# Antibody substitutions against a cupin domain-containing protein

The target is a cupin domain-containing protein.

Target sequence: MKIVRVYSGDDGESHFEDVTAEEMVNIVNKVGSGDVTLGLRPSPSFSDYHNAPRLQYVVNLSGTAEFECADGTKCQMEPGDILVAEDLEGHGHIARSLGDTPRASLAVPLESKTR

Starting antibody Fv, numbered sequentially along each chain: VH: EVQLVESGGGLVQPGGSLRLSCAASGFPFSNYFMNWVRQAPGKGLEWVGEIYNNVLSYTTHYAESVKGRFTISRDDSKNSLYLQMNSLKTEDTAVYYCARLYYRRRYLKGGLEYDVPWGQGTTVTVSS VL: DIVMTQTPLSLSVTPGQPASISCKSSQSLESLVGRNYLNWVLQKPGQSPQRLIYEASNRLSGVPDRFSGSGSGTDFTLKISRVEAEDVGVYYCMQDGKSPTFGQGTKLEIK

Modelled complex:
């Protein structure tokens, strides 16, 4: 199980960082108000640079996702992998659904008082 | 050598205006958010305001005590940060520093992960 | 705005003895991943400020290991295990989890 955060740095750009199991415990203790949502996307698909719609973590349920930051770094997410989406402003990231298996994901809202 | 150099301070009467400059060198200035900080004589450090980079459209934020009177701008082609101060009051008397205040270990685009030293500051005196 | 409160505001220490400075924030400085965006800054007499500690506990390069930071959430501490003459100055805590704010400062003097 891979857990990766995408966050906006002090340069306004999105970056990836691996999340440890201990860090994920802190994250699940910060579930915010809002709806848990189910995302369904065809494969293949492409979403150009965009920000996270809210502070959330996204559990991939089916299909392969690929996320890309402006520095060219990429992160592939398989079923069971988790993206912690924190880049609410700035340049954002690209999202792709790869292959032929339609992508399904579950987004859980988070709340934090820091940037 | 990584360096910030403030200039433009001086003596001005209440109600007057002054423009401070900060020259940056030795690091990729245009990538970073920048800040102004001041220190009144015998007092502590006080944040004045910030300006983001071009990716965030040079968005600015100000301390309540200066909002509406001070304006921060930058010229990335000259590696320069500016503070335009209008409607000056005696309580604006301070040494003014430009600084990179946000510091995170994980990522510094375009270089090494280390701090940018503060400059010597420039003194503004507002007095009748 | 996040209010930063330091105690004590002044401290007089015999050389070689420990020193401890407390900083409290009006809001949690903890990130989603459990990092605390609290810095310690030293201003020596006649000098510009310099950062000593970032993310609550990480020393900047060149900062002696007798300086240590600890704490989380809203409560933070800077400790100097053995104070030396060169440590004289004013210590500020500063948060960079939002638009930055500073504590009042703690003046460290040698007895």
């Amino acid at each position: 199980m891979k857990i990766v955060r995408v966050y906006s740095g002090d340069d306004g750009e999105s970056h990836f960082e691996d999340v440890t199991a201990e860090e994920m415990v802190n994250i699940v203790n910060k579930v915010g108000s809002g709806d848990v949502t189910l995302g369904l996307r065809p494969s293949p698909s492409f979403s150009d640079y965009h920000n996270a719609p809210r502070l959330q973590y996204v559990v991939n349920l089916s299909g392969t996702a690929e996320f890309e930051c402006a520095d060219g770094t990429k992160c592939q997410m398989e079923p069971g992998d988790i993206l912690v989406a924190e880049d609410l402003e700035g340049h954002g990231h690209i999202a792709r659904s790869l292959g032929d298996t339609p992508r399904a994901s579950l987004a859980v809202p988070l709340e934090s008082k820091t940037r | 050598e990584v360096q910030l150099v403030e200039s433009g301070g001086g003596l001005v009467q209440p109600g007057g205006s002054l423009r401070l400059s900060c020259a940056a060198s030795g690091f990729p200035f245009s990538n970073y958010f920048m800040n102004w900080v001041r220190q009144a004589p015998g007092k502590g450090l006080e944040w004045v305001g910030e300006i983001y980079n071009n990716v965030l459209s040079y968005t600015t934020h100000y301390a309540e005590s200066v909002k509406g009177r001070f304006t921060i701008s930058r010229d990335d082609s000259k590696n320069s940060l500016y503070l335009q101060m209008n409607s000056l009051k005696t309580e604006d008397t301070a040494v003014y520093y430009c600084a990179r205040l946000y510091y995170r270990r994980r990522y510094l685009k375009g270089g090494l992960e280390y701090d940018v030293p503060w400059g010597q500051g420039t003194t503004v005196t507002v007095s009748s | 705005d996040i209010v930063m409160t330091q105690t004590p505001l002044s401290l007089s220490v015999t050389p070689g003895q420990p020193a401890s400075i407390s900083c409290k924030s009006s809001q949690s400085l903890e990130s989603l991943v459990g990092r605390n965006y609290l810095n310690w800054v030293l201003q020596k007499p006649g000098q510009s400020p310099q950062r000593l500690i970032y993310e609550a506990s990480n020393r900047l390069s060149g900062v002696p290991d007798r300086f240590s930071g600890s704490g989380s959430g809203t409560d933070f501490t800077l400790k100097i295990s053995r104070v030396e003459a060169e440590d004289v100055g004013v210590y500020y805590c500063m948060q960079d989890g939002k638009s930055p704010t500073f504590g009042q400062g703690t003046k460290l003097e040698i007895k």

However plausible, all structures and binding effects here are computed predictions, not measurements.

## Light-chain L32P

Is light-chain L32P predicted to bind better, worse or equally? Worse. The leucine lies against target K30, L55, E86, L110 and S112, while the proline variant cannot be placed reliably. Proline probably fills this site poorly and constrains the loop.

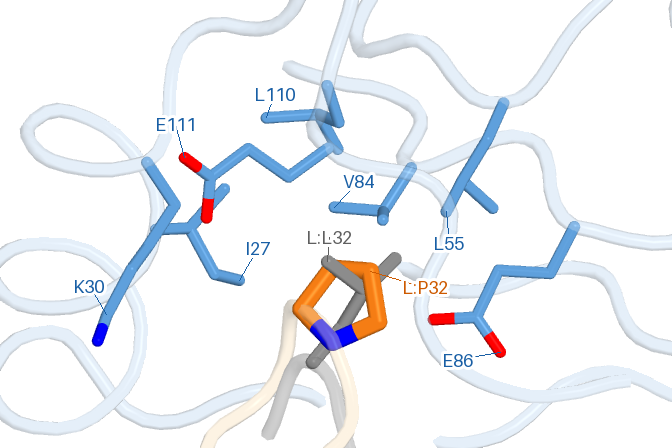
Light-chain L32P, with the old side chain gray, the new one orange, and target residues including K30, L55 and L110 blue. Here and below, any dashes link polar atoms that lie close in one sampled model; the text counts only contacts that most of the models share.

## Heavy-chain F33Y, V55A, L56N and light-chain V33I

Is the variant with heavy-chain F33Y, V55A, L56N and light-chain V33I expected to bind worse? Yes, far worse. Originally, heavy-chain F33 touches target D10, heavy-chain V55 and L56 cover target G12 and G90, and light-chain V33 meets target R5, E23 and I27. No dependable pose remains. Reduced nonpolar cover may contribute, but no substitution can be blamed alone.

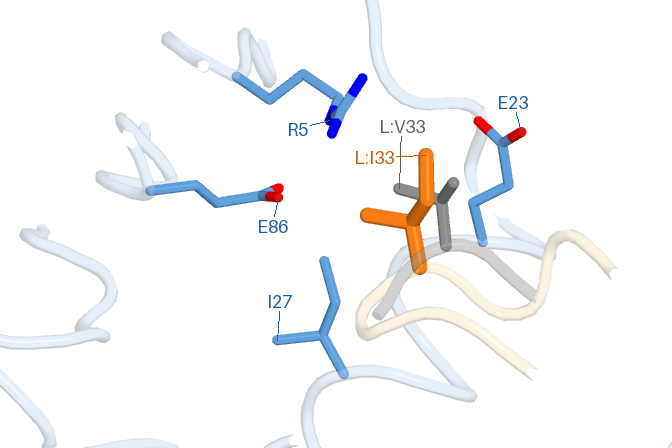
Light-chain V33I with target R5, E23, I27 and E86.

## Light-chain L32S

Can I make light-chain L32S without losing predicted binding? No, it likely drops sharply. The leucine's contacts, including target L55 and L110, give way to an uncertain pose. Alongside the proline result, this suggests that the site needs nonpolar bulk.

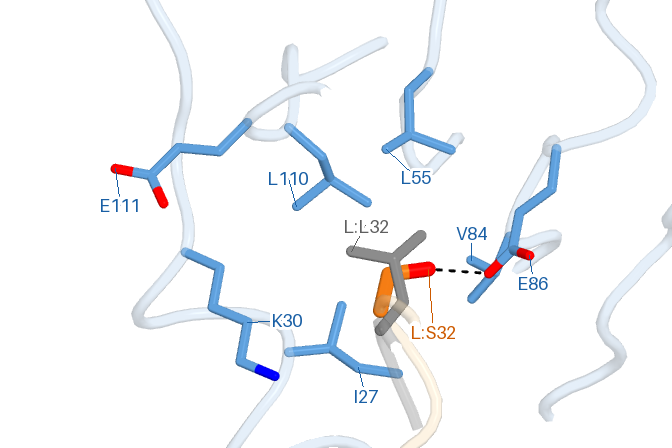
Light-chain L32S with target K30, L55, E86 and L110.

## Heavy-chain F33M, V55A and light-chain V33I, Y37F

Do heavy-chain F33M and V55A with light-chain V33I and Y37F compromise predicted binding? No, they improve it, giving the best design so far.

Heavy-chain M33 keeps target D10 and adds R115, while heavy-chain A55 keeps target G12 but loses G90 and H91. Light-chain I33 extends to target V19, and light-chain F37 retains target T114. Target R115 also gains a salt bridge with heavy-chain E50 and a hydrogen bond with the backbone of light-chain K98. All four substitutions carry forward, their separate effects unresolved here.

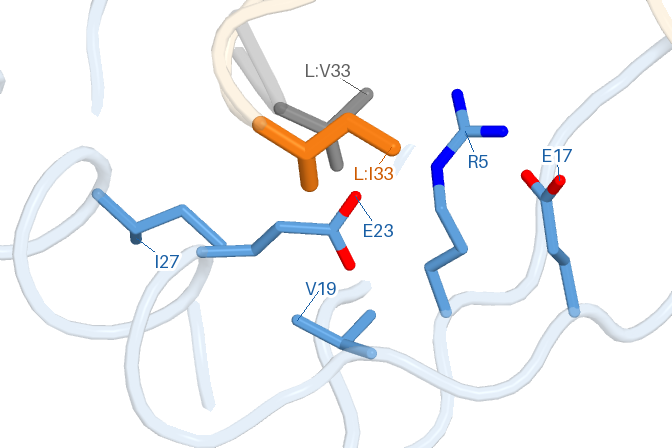
Light-chain V33I with target R5, V19, E23 and I27.

## Heavy-chain R106H

Is heavy-chain R106H a better, worse or equivalent predicted binder? A far worse one. The arginine only grazes target E17 in this model, and the histidine variant has no reliable pose. So faint a contact does not explain the loss.

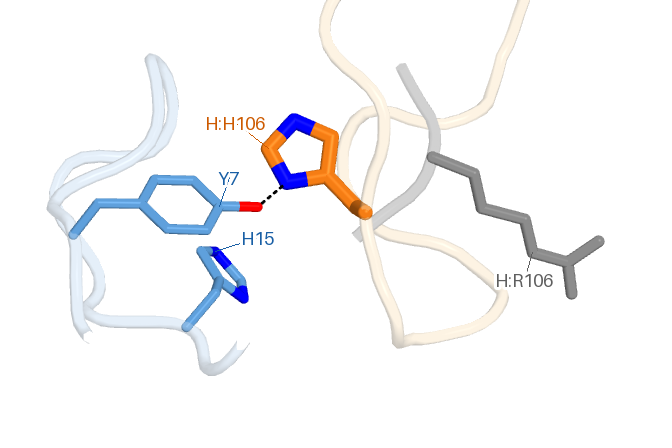
Heavy-chain R106H with target Y7 and H15.

## Light-chain S31L

Is the light-chain S31L variant expected to bind worse? Yes, much worse. The serine's backbone hydrogen-bonds to target K30, whereas leucine leaves the binding pose unsettled. The larger side chain may distort CDR-L1, which also carries light-chain L32.

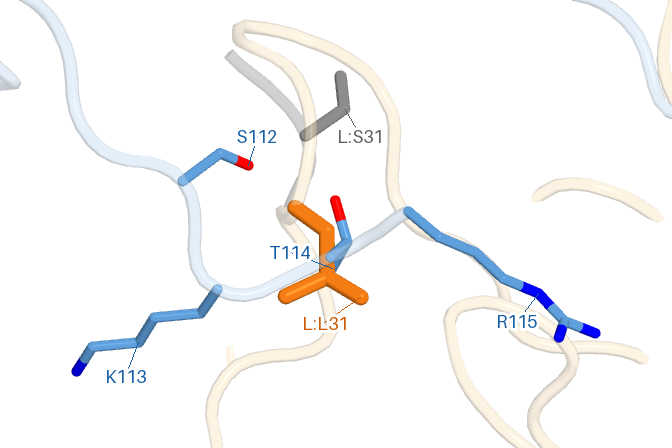
Light-chain S31L laid onto the earlier design's pose, with target S112, K113, T114 and R115.

## Heavy-chain N31Y and Y102L

Can I make heavy-chain N31Y and Y102L without losing predicted binding? No, it likely falls steeply. Heavy-chain N31 skims target D10 and D11, and heavy-chain Y102 rests against target D10. The variant's placement is uncertain, so either added bulk at the first position or the missing ring at the second could be responsible.

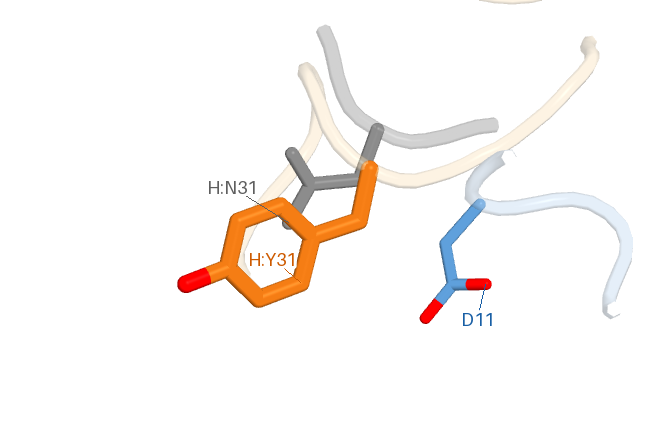
Heavy-chain N31Y with target D11.

## Light-chain P100E

Does light-chain P100E compromise predicted binding? No, it roughly matches the best design so far, which stays unchanged. Glutamate turns a marginal contact with target R115 into a salt bridge. That arginine also gains light-chain F37 as a neighbor but loses heavy-chain M33, so the changes may offset one another.

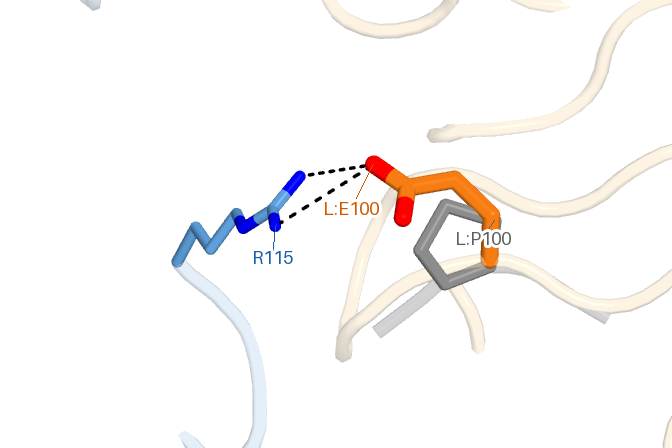
Light-chain P100E with target R115.

## Heavy-chain A55V

Is heavy-chain A55V predicted to bind better, worse or equally? Better, and it carries forward. Alanine reaches only target G12, while the restored valine also covers G90 and H91. Glycines leave their backbone accessible, and a branched nonpolar side chain probably fits against it more fully.

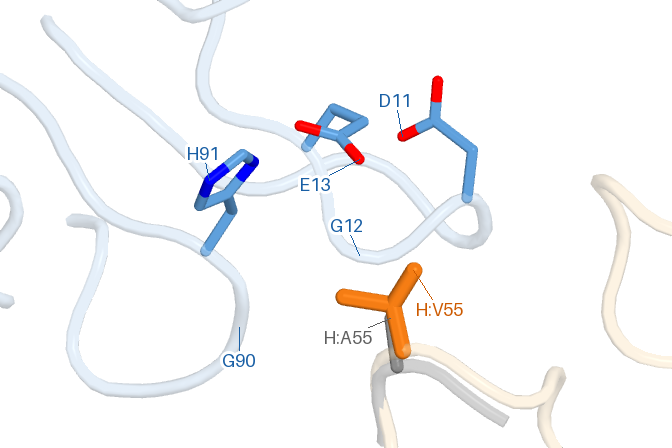
Heavy-chain A55V with target G12, G90 and H91.

## Heavy-chain M33F

Is the heavy-chain M33F variant expected to bind worse? Yes, far worse. Both side chains touch target D10 and R115, but this position's backbone hydrogen bond to D10 disappears. Target R115 also loses its bonds to heavy-chain E50 and light-chain K98, and gains elsewhere do not compensate. Flexible methionine may fit here more easily than a rigid ring.

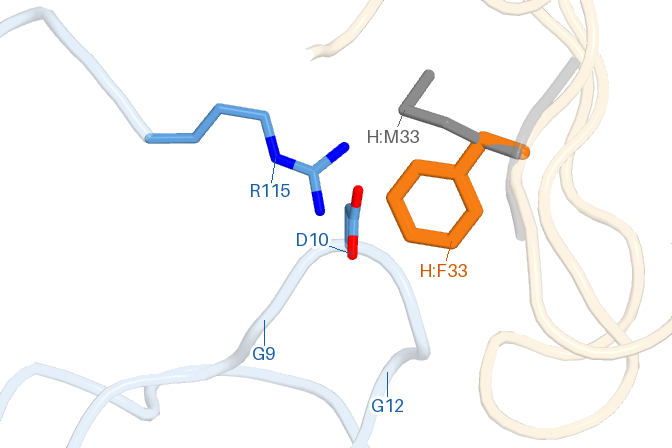
Heavy-chain M33F with target G9, D10, G12 and R115.

## Light-chain P100L

Can I make light-chain P100L without losing predicted binding? No, it likely drops. Proline brushes target R115, while leucine finds no lasting contact. That arginine loses both heavy-chain M33 and its salt bridge with heavy-chain E50. Leucine may disturb the site without offering glutamate's compensating charge.

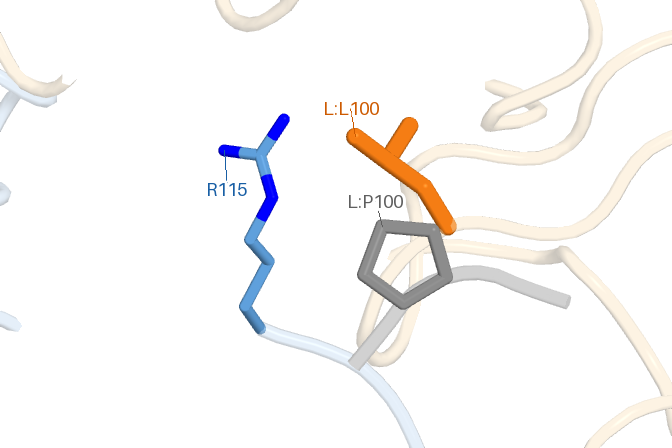
Light-chain P100L with target R115.

## Heavy-chain Y102W and light-chain F37Y

Do heavy-chain Y102W and light-chain F37Y compromise predicted binding? No, it stays about level, and neither is kept. Tryptophan retains target D10 and adds R115, while light-chain Y37 still meets target T114. Light-chain S31 loses its backbone hydrogen bond to target K30. Both substituted positions seem to tolerate another aromatic ring, though opposing effects could cancel.

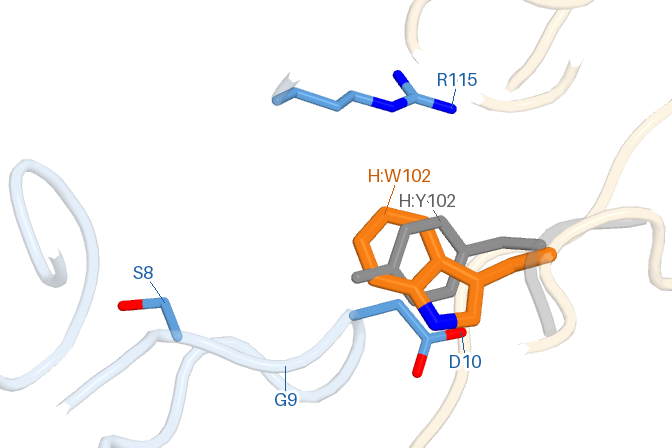
Heavy-chain Y102W with target S8, G9, D10 and R115.

## Heavy-chain E50D and R106E

Do heavy-chain E50D and R106E give a better, worse or equivalent predicted binder? A better one, and both carry forward.

Going into this variant, heavy-chain R106 forms a salt bridge with target D11 and a hydrogen bond with H15. Glutamate instead pairs with target R5 and lies against Y7, to which its backbone also hydrogen-bonds. The shorter heavy-chain D50 gives up the salt bridge to target R115, whose backbone gains a hydrogen bond from heavy-chain R104. Heavy-chain Y107 settles onto target G9 and D10, while heavy-chain M33 and Y102 lose contacts. The new charge pair plausibly helps, but neither substitution is tested alone.

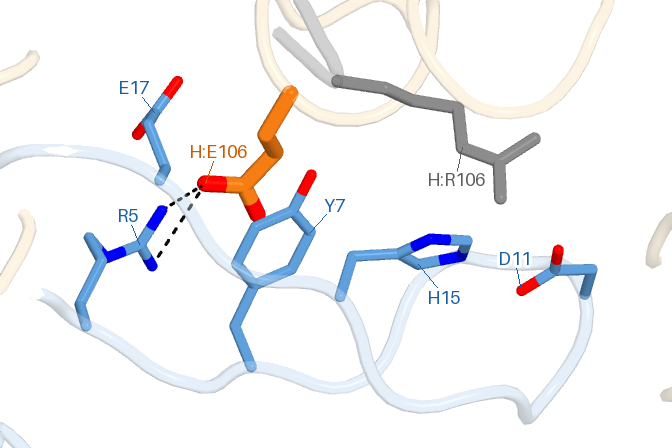
Heavy-chain R106E with target R5, Y7, D11 and H15.

## Heavy-chain N31K

Is the heavy-chain N31K variant expected to bind worse? No, better, and it becomes the best design so far. Asparagine and lysine both only graze target D10 and D11, so direct contacts do not explain the gain. Longer-range attraction between lysine and these aspartates may account for it.

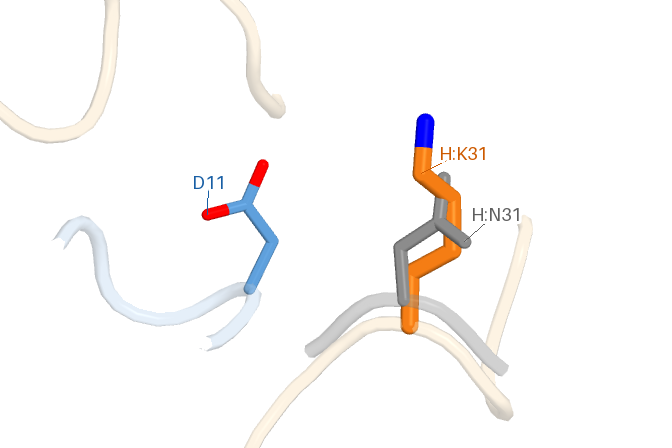
Heavy-chain N31K with target D11.

## Heavy-chain D50T and light-chain G34A

Can I make heavy-chain D50T and light-chain G34A without losing predicted binding? No, it likely drops greatly. Threonine loses the aspartate's faint contact with target R115, and alanine, like glycine, hardly reaches target N26. Elsewhere, heavy-chain L56 loses target E89, heavy-chain R104 loses its hydrogen bond to target R115, and light-chain L32 loses target K30. Either substitution might shift the wider fit.

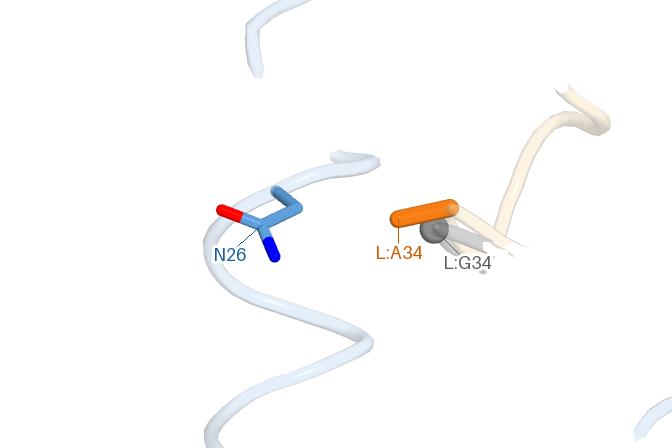
Light-chain G34A with target N26.

## Heavy-chain D50L and light-chain R35P

Do heavy-chain D50L and light-chain R35P compromise predicted binding? Yes, they weaken it. Neither new residue holds a contact, so the light touch on target R115 and the arginine's salt bridges to target E17 and E23 are gone. Heavy-chain R105 takes over those bridges, but light-chain L32 loses target S112. Proline may reshape CDR-L1, although its effect is not isolated.

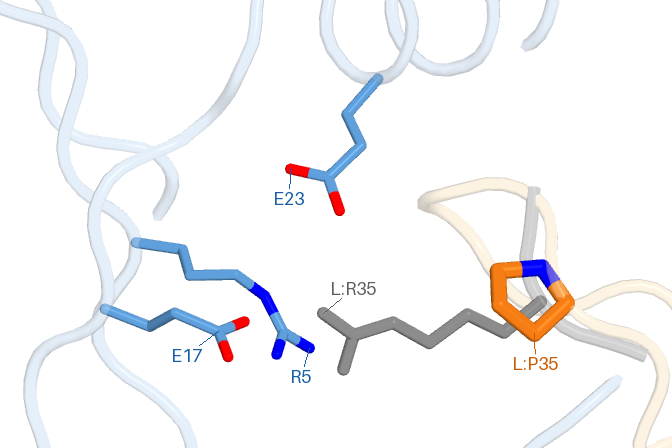
Light-chain R35P with target R5, E17 and E23.

## Heavy-chain N31K, F33M, E50D, R106E and light-chain V33I, Y37F

The best design overall carries these six substitutions. It is predicted to bind far better than the start, with a confidently modelled interface.

Final design: VH: EVQLVESGGGLVQPGGSLRLSCAASGFPFSKYMMNWVRQAPGKGLEWVGDIYNNVLSYTTHYAESVKGRFTISRDDSKNSLYLQMNSLKTEDTAVYYCARLYYRREYLKGGLEYDVPWGQGTTVTVSS VL: DIVMTQTPLSLSVTPGQPASISCKSSQSLESLIGRNFLNWVLQKPGQSPQRLIYEASNRLSGVPDRFSGSGSGTDFTLKISRVEAEDVGVYYCMQDGKSPTFGQGTKLEIK

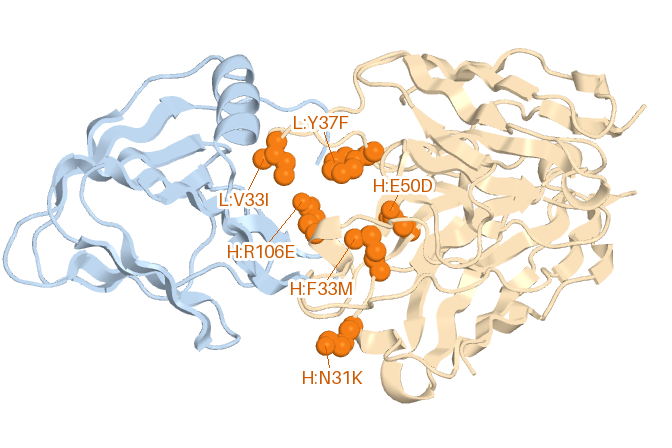
The final complex, with the target pale blue, the binder pale orange and side chains that differ from the start as orange spheres.

## What this target wants from a binder

In the light chain, the predictions favor nonpolar bulk: L32 against target L55 and L110, and I33 against target I27. Light-chain E30 pairs with target K30, light-chain R35 pairs with target E17 and E23, and an aromatic ring at light-chain 37 covers target T114.

In the heavy chain, they favor flexible M33 and positive K31 near target D10, which forms a salt bridge with heavy-chain R100. Valine is preferred to alanine at heavy-chain 55, over target G12. Acidic heavy-chain E106, facing target R5, is favored together with heavy-chain D50, while heavy-chain Y52, Y102 and R104 supply hydrogen bonds to target R115.

The predictions argue against light-chain L32P, L32S, S31L and P100L, and against heavy-chain M33F and R106H. They also caution against relying on an added salt bridge, since light-chain P100E makes one without improving predicted binding.